The target is 8-oxo-dGTP diphosphatase from Protochlamydia.

Target sequence: MRKMSEFFKNRPNDFFSNLRVVICFIEYKDTILFLQRSKSLIAPLKWAIPGGKVEKEESNFAALKREIFEELALKIDNREKINLINNVFVRHAFADYELILYRWITYEKPAITLNSNEHVNFIWSPFLKILNLDLIEGQLEAFKLVYENDYSFIRDYGRQ

Starting minibinder: MEELRKRLKRILRKMGDDPIQRMLMEQVDNPKTEERLRLGIEVAKEQLRELRRARGEDPDEDDD

Every structure described here, and every gain, loss or lack of change, is a computed estimate rather than a measurement.

The first candidate carries V43E and L51M in the binder's third helix. Val43 lies against target Met4 and Ala93, and Leu51 against target Ser40, Leu41 and Pro44. The pair ranks better than the starting design and becomes the parent, the design on which further substitutions are made. Glu43 now meets target Lys3, while Met51 trades Ser40 for Ile42. An acid may suit the target's basic N-terminus, and flexible methionine its nonpolar loop, but their contributions cannot be separated.

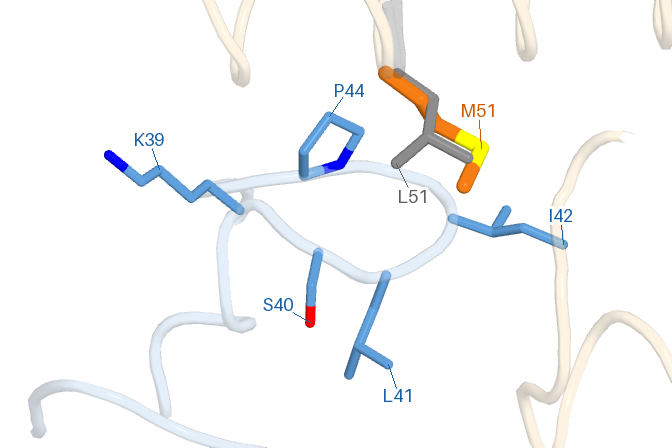
L51M beside target Leu41, Ile42 and Pro44, with the old side chain gray, the new one orange and target residues blue. Here and below, any dashes link polar atoms that lie close in one sampled model; the discussion ignores those that don't recur across predictions.

M15L and Q47E alter residues that both touch target Ile42; Gln47 also hydrogen-bonds to the backbone of target Ala43. The calculation favors this candidate, and both substitutions enter the parent. The old contacts survive, and binder Glu47 and Glu43 form salt bridges with target Arg2. Added charge pairing is a plausible reason, though leucine may also fit Ile42 better.

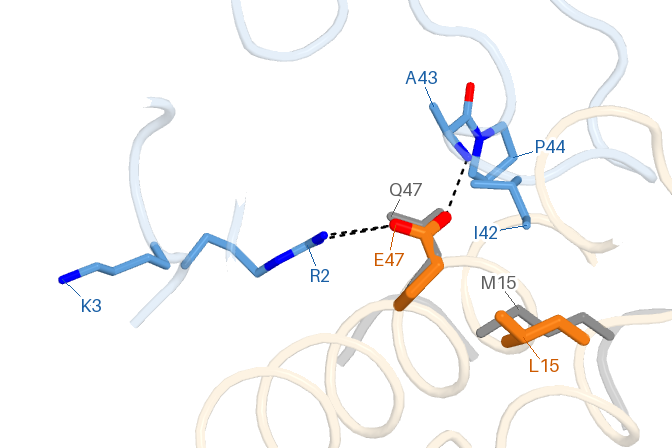
Q47E and M15L with target Arg2, Ile42 and Ala43.

E47P, E50I and M51S come together in the third helix. Glu47 and Glu50 pair with target Arg2, and Glu47 and Met51 rest on the loop around target Ile42. The result ranks far worse, so the parent stays. Ile50 reaches target Pro44, but Pro47 and Ser51 make no lasting contact. Proline probably distorts the helix, and serine is too small and polar to cover a nonpolar patch.

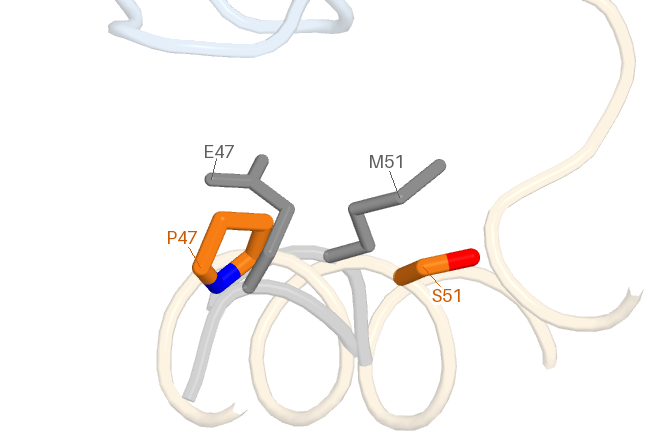
E47P and M51S, with the old binder laid onto the new pose and no target residue near enough to draw.

L48Y, in the third helix, and P59E, in the tail, replace residues that have no persistent contact with the target. They are strongly disfavored and are dropped. Neither new side chain engages the target, and the small shifts elsewhere do not explain the loss. An effect on the binder's own fold is possible.

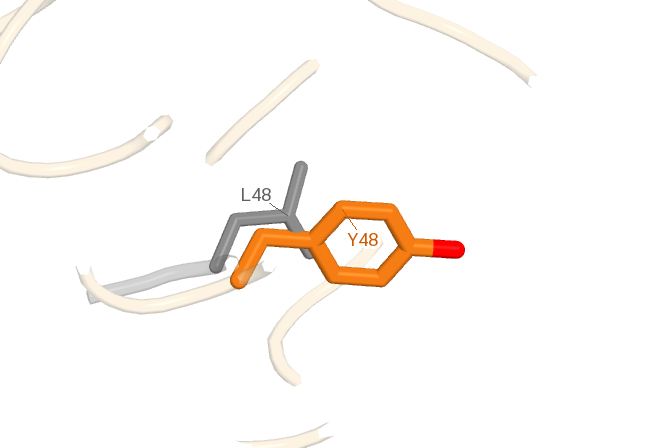
L48Y, with no target residue near enough to draw.

In the candidate with E26P and E47Y, the outgoing glutamates form salt bridges with target Lys53 and Arg2, respectively. It ranks worse and is set aside. Pro26 offers the target nothing, while Tyr47 keeps Ile42 and hydrogen-bonds to target His92. That bond apparently cannot offset the lost charge pairing and the likely strain of proline in the second helix.

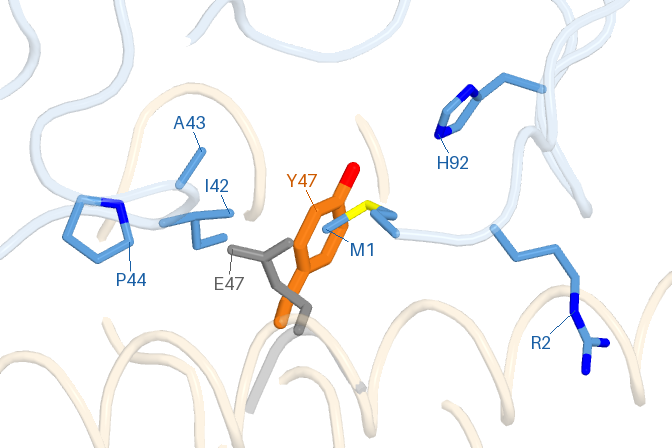
E47Y among target Arg2, Ile42 and His92.

M23T, R36K and E43K span the interface. Met23 touches target Leu19 and Lys53, and Glu43 pairs with target Arg2. Arg36 bridges to target Asp96 and hydrogen-bonds to the target backbone from Ala93 to Ala95. The combination is predicted to be very harmful, leaving the parent unchanged. Thr23 adds a hydrogen bond to Lys53, but Lys43 leaves Arg2, and Lys36 keeps Asp96 while exchanging the backbone network for a bond to target His92. Lysine lacks arginine's broad array of hydrogen-bond donors, which may account for part of the loss.

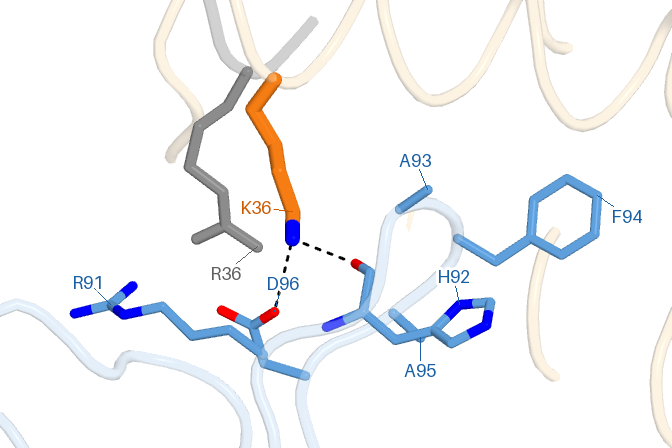
R36K along the target segment from Arg91 to Asp96.

K32V, A44Y and P59E involve loop residue Lys32, which leans on target Phe94, and Ala44 and Pro59, which do not engage the target. This candidate ranks better, and all three are carried forward. Tyr44 settles against Phe94, Val32 only grazes target Phe16 and Phe94, and Glu59 stays clear. The new aromatic contact is the likeliest benefit, though it is not tested alone. The acceptance of P59E here also points to L48Y as the trouble in their earlier pairing.

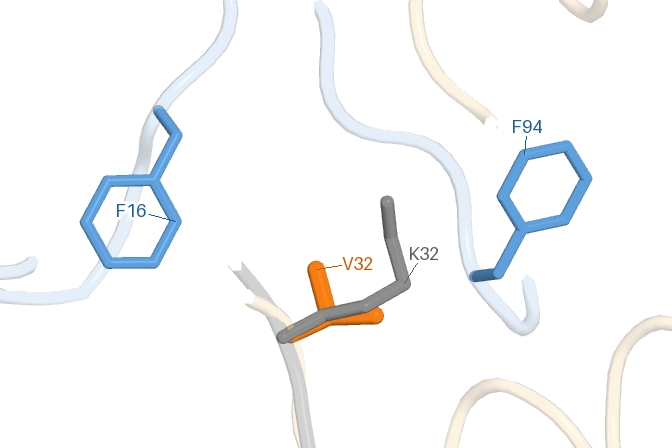
K32V near target Phe16 and Phe94.

L15W and G40V enlarge Leu15, which sits on target Ile42, and Gly40, which skims target Ala93 and Phe94. The calculation heavily disfavors them, and neither is kept. Trp15 retains Ile42, and Val40 presses on Ala93, Phe94 and target Met4. More contact need not mean a better fit: glycine may let the helix approach closely, and tryptophan may crowd its site.

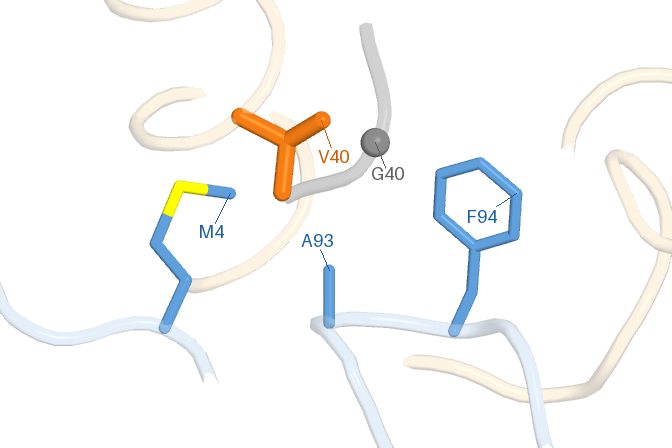
G40V against target Met4, Ala93 and Phe94.

Another candidate combines L8E, L39Y and E43D. Leu8 touches target Phe94, Leu39 touches target Lys3 and Ala93, and Glu43 reaches target Arg2, Lys3 and His92. It ranks far below the parent and is discarded. No reliable binding arrangement emerges, so new contacts cannot be read. A charge beside Phe94, a bulkier ring and a shorter acid could each contribute.

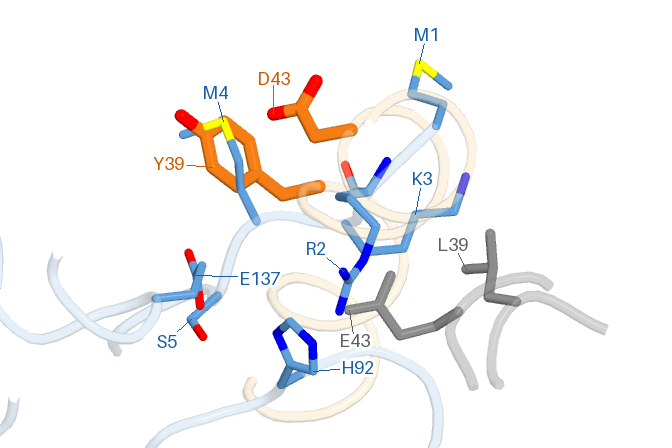
E43D and L39Y laid onto the parent's pose, near target Arg2, Lys3 and His92.

L15S, L24K and R55Q replace the binder's contacts with target Ile42, Phe94 and Lys39, respectively. These substitutions are predicted to do great harm and go no further. The model cannot place the binder with any certainty. Turning both leucines polar probably weakens the nonpolar interface, and perhaps the binder's core.

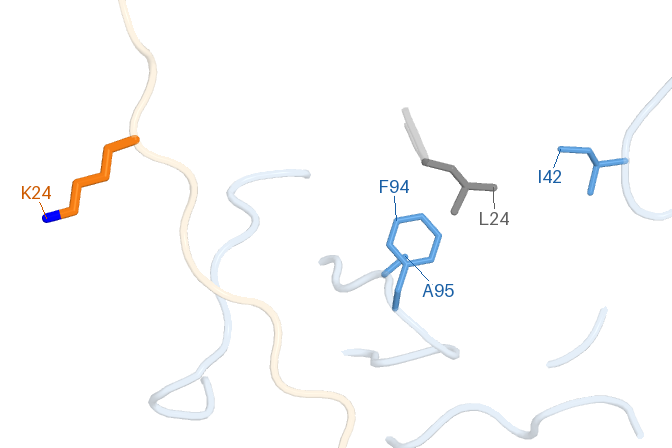
L24K laid onto the parent's pose, near target Ile42, Phe94 and Ala95.

With M23F, E47F and E50Q, the residues replaced are Met23, against target Leu19, Val21 and Lys53, and glutamates paired with target Arg2. The ranking is much worse, and the parent stands. Phe23 adds target Tyr97 and Phe47 still touches target Ile42, but neither Phe47 nor Gln50 can form a salt bridge. The rings may be too bulky for these sites, with the lost charges possibly adding to the cost.

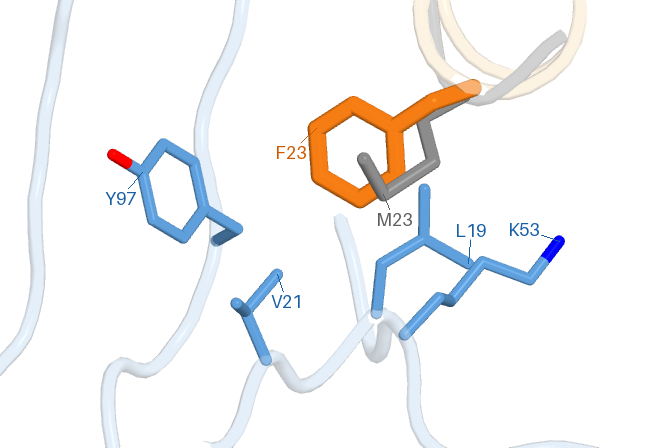
M23F among target Leu19, Val21, Lys53 and Tyr97.

Q21S, E43K and E46G affect Gln21, which brushes target Ile42, and Glu43 and Glu46, which both contact target Arg2. The calculation disfavors the set, and it is not retained. Ser21 changes little, Gly46 loses contact, and Lys43 turns to target Met4 and Glu137, forming a salt bridge with the latter. A positive charge near the basic N-terminus may be unwelcome, and glycine may loosen the helix.

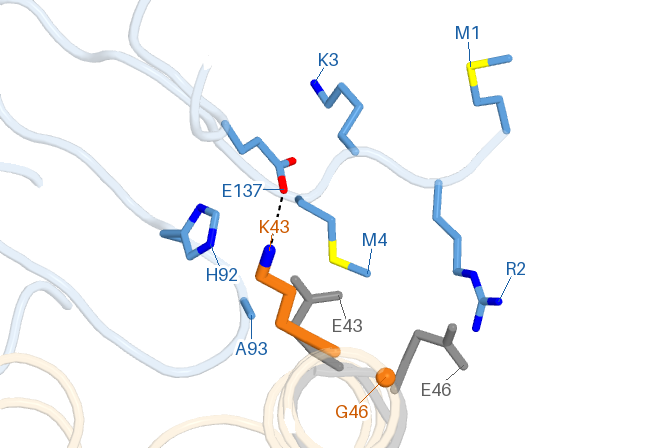
E43K and E46G with target Arg2, Met4 and Glu137.

L24D and E26F fall in the second helix, where Leu24 meets target Phe94 and Glu26 pairs with target Lys53. This candidate ranks far worse and is abandoned. Its position on the target is too uncertain to interpret. Since lysine at 24 also accompanied a steep decline, that position probably tolerates charge of either sign poorly.

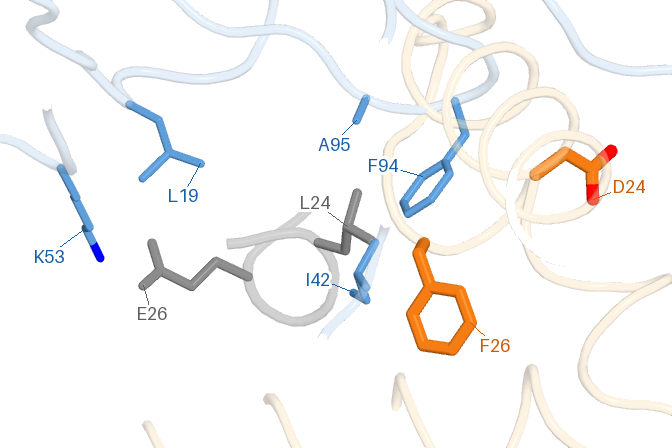
E26F and L24D laid onto the parent's pose, near target Lys53 and Phe94.

D18Y, M23D and E50Q are tried together. Loop residue Asp18 pairs with target Arg37 and hydrogen-bonds to the backbone of target Ile42; Met23 covers target Leu19, Val21 and Lys53; Glu50 pairs with target Arg2. The change is predicted to be harmful, so the parent remains. Tyr18 merely rests on Ile42, and Gln50 makes only glancing contacts. Asp23 gains a salt bridge to Lys53, but binder Glu26 loses its own. The likely balance is one bridge relocated and the anchor at 18 forfeited.

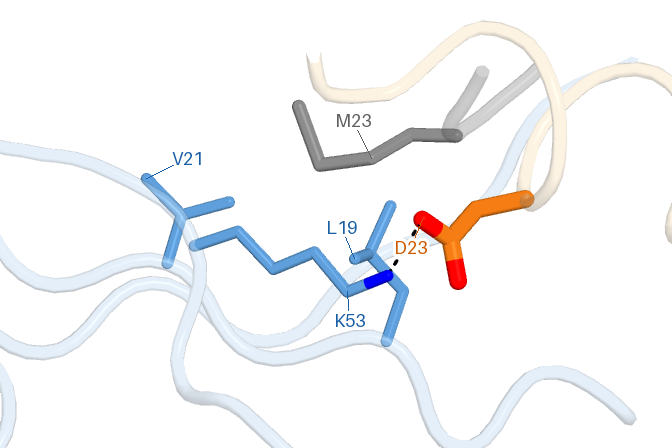
M23D beside target Leu19, Val21 and Lys53.

L24M and E43R replace Leu24, on target Phe94, and Glu43, which contacts target Arg2, Lys3 and His92. They rank worse and are not adopted. Met24 keeps Phe94 and adds target Ala95, while Arg43 pairs with target Glu137, and binder Glu46 and Glu47 lose hold of Arg2. Because methionine preserves the nonpolar contact, the charge reversal is the stronger suspect, as with lysine at 43.

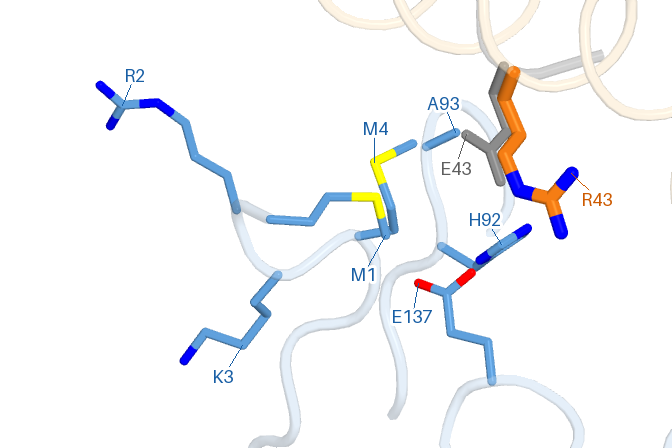
E43R among target Arg2, His92 and Glu137.

L8K, L39V and R55M alter Leu8 at target Phe94, Leu39 at target Lys3 and Ala93, and Arg55 at target Lys39. The candidate is strongly disfavored, and the parent is kept. The prediction yields no dependable placement. Both charged replacements of Leu8 now coincide with this result, which suggests a need for a nonpolar residue, although Leu39 changed on both occasions too.

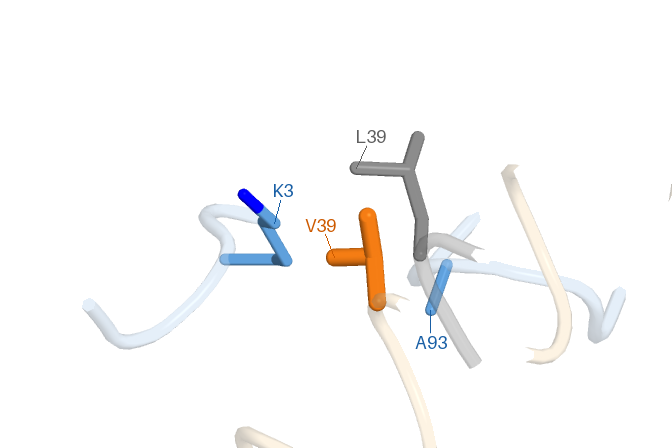
L39V laid onto the parent's pose, near target Lys3 and Ala93.

E43V and M51L restore the starting residues where Glu43 contacts target Arg2, Lys3, His92 and Ala93, and Met51 contacts target Leu41, Ile42 and Pro44. The reversal is predicted to be harmless, ranking about level with the parent, which stays. Val43 touches only Ala93, Leu51 exchanges Ile42 for target Ser40, and the salt bridges to Arg2 disappear. The early advantage of Glu43 and Met51 thus seems to depend on the surrounding sequence, and pairing with Arg2 appears dispensable here.

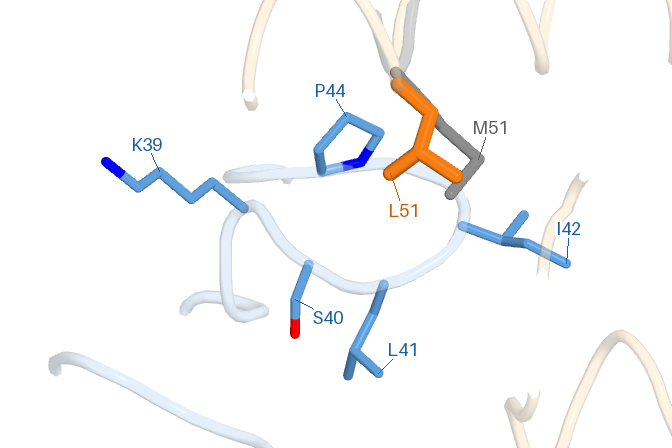
M51L along the target loop from Lys39 to Pro44.

The best design overall carries M15L, K32V, V43E, A44Y, Q47E, L51M and P59E. It ranks far better than the start, and its interface is predicted with confidence.

Final sequence: MEELRKRLKRILRKLGDDPIQRMLMEQVDNPVTEERLRLGIEEYKEELREMRRARGEDEDEDDD

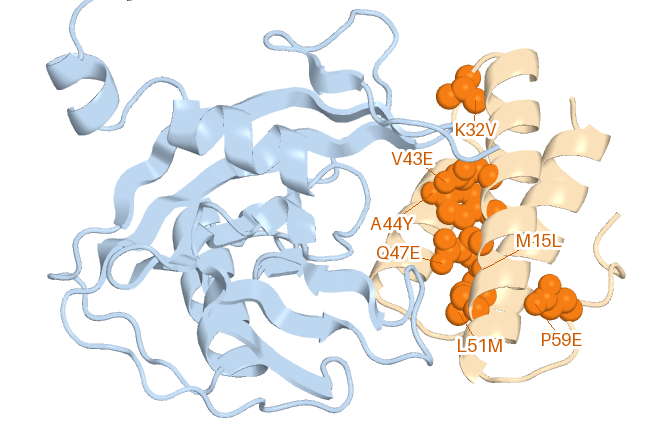
The whole final complex, with the target pale blue, the binder pale orange and side chains that differ from the start as orange spheres.

The predictions favor a binder that covers two nonpolar features of this target, though the role of each position is inferred from grouped substitutions. Target Phe94 is best met by leucines at binder positions 8 and 24 and tyrosine at 44, with glycine leaving room at 40 and Leu39 beside target Ala93. The target loop from Leu41 to Pro44 suits medium-sized nonpolar side chains: Leu15, Ile20, and methionine or leucine at 51. Binder Met23 similarly covers target Leu19 and Val21.

Around these patches, the favored designs keep binder Asp18 at target Arg37, Glu26 at target Lys53, and Arg36 at target Asp96 and the backbone preceding it. Glutamates at 43, 47 and 50 complement target Arg2, but those bridges appear optional, and valine can serve at 43. The calculations argue against positive charge at 43, charge at 8 or 24, small polar residues at 15 or 51, added bulk at 15, 40 or 48, and proline within the helices.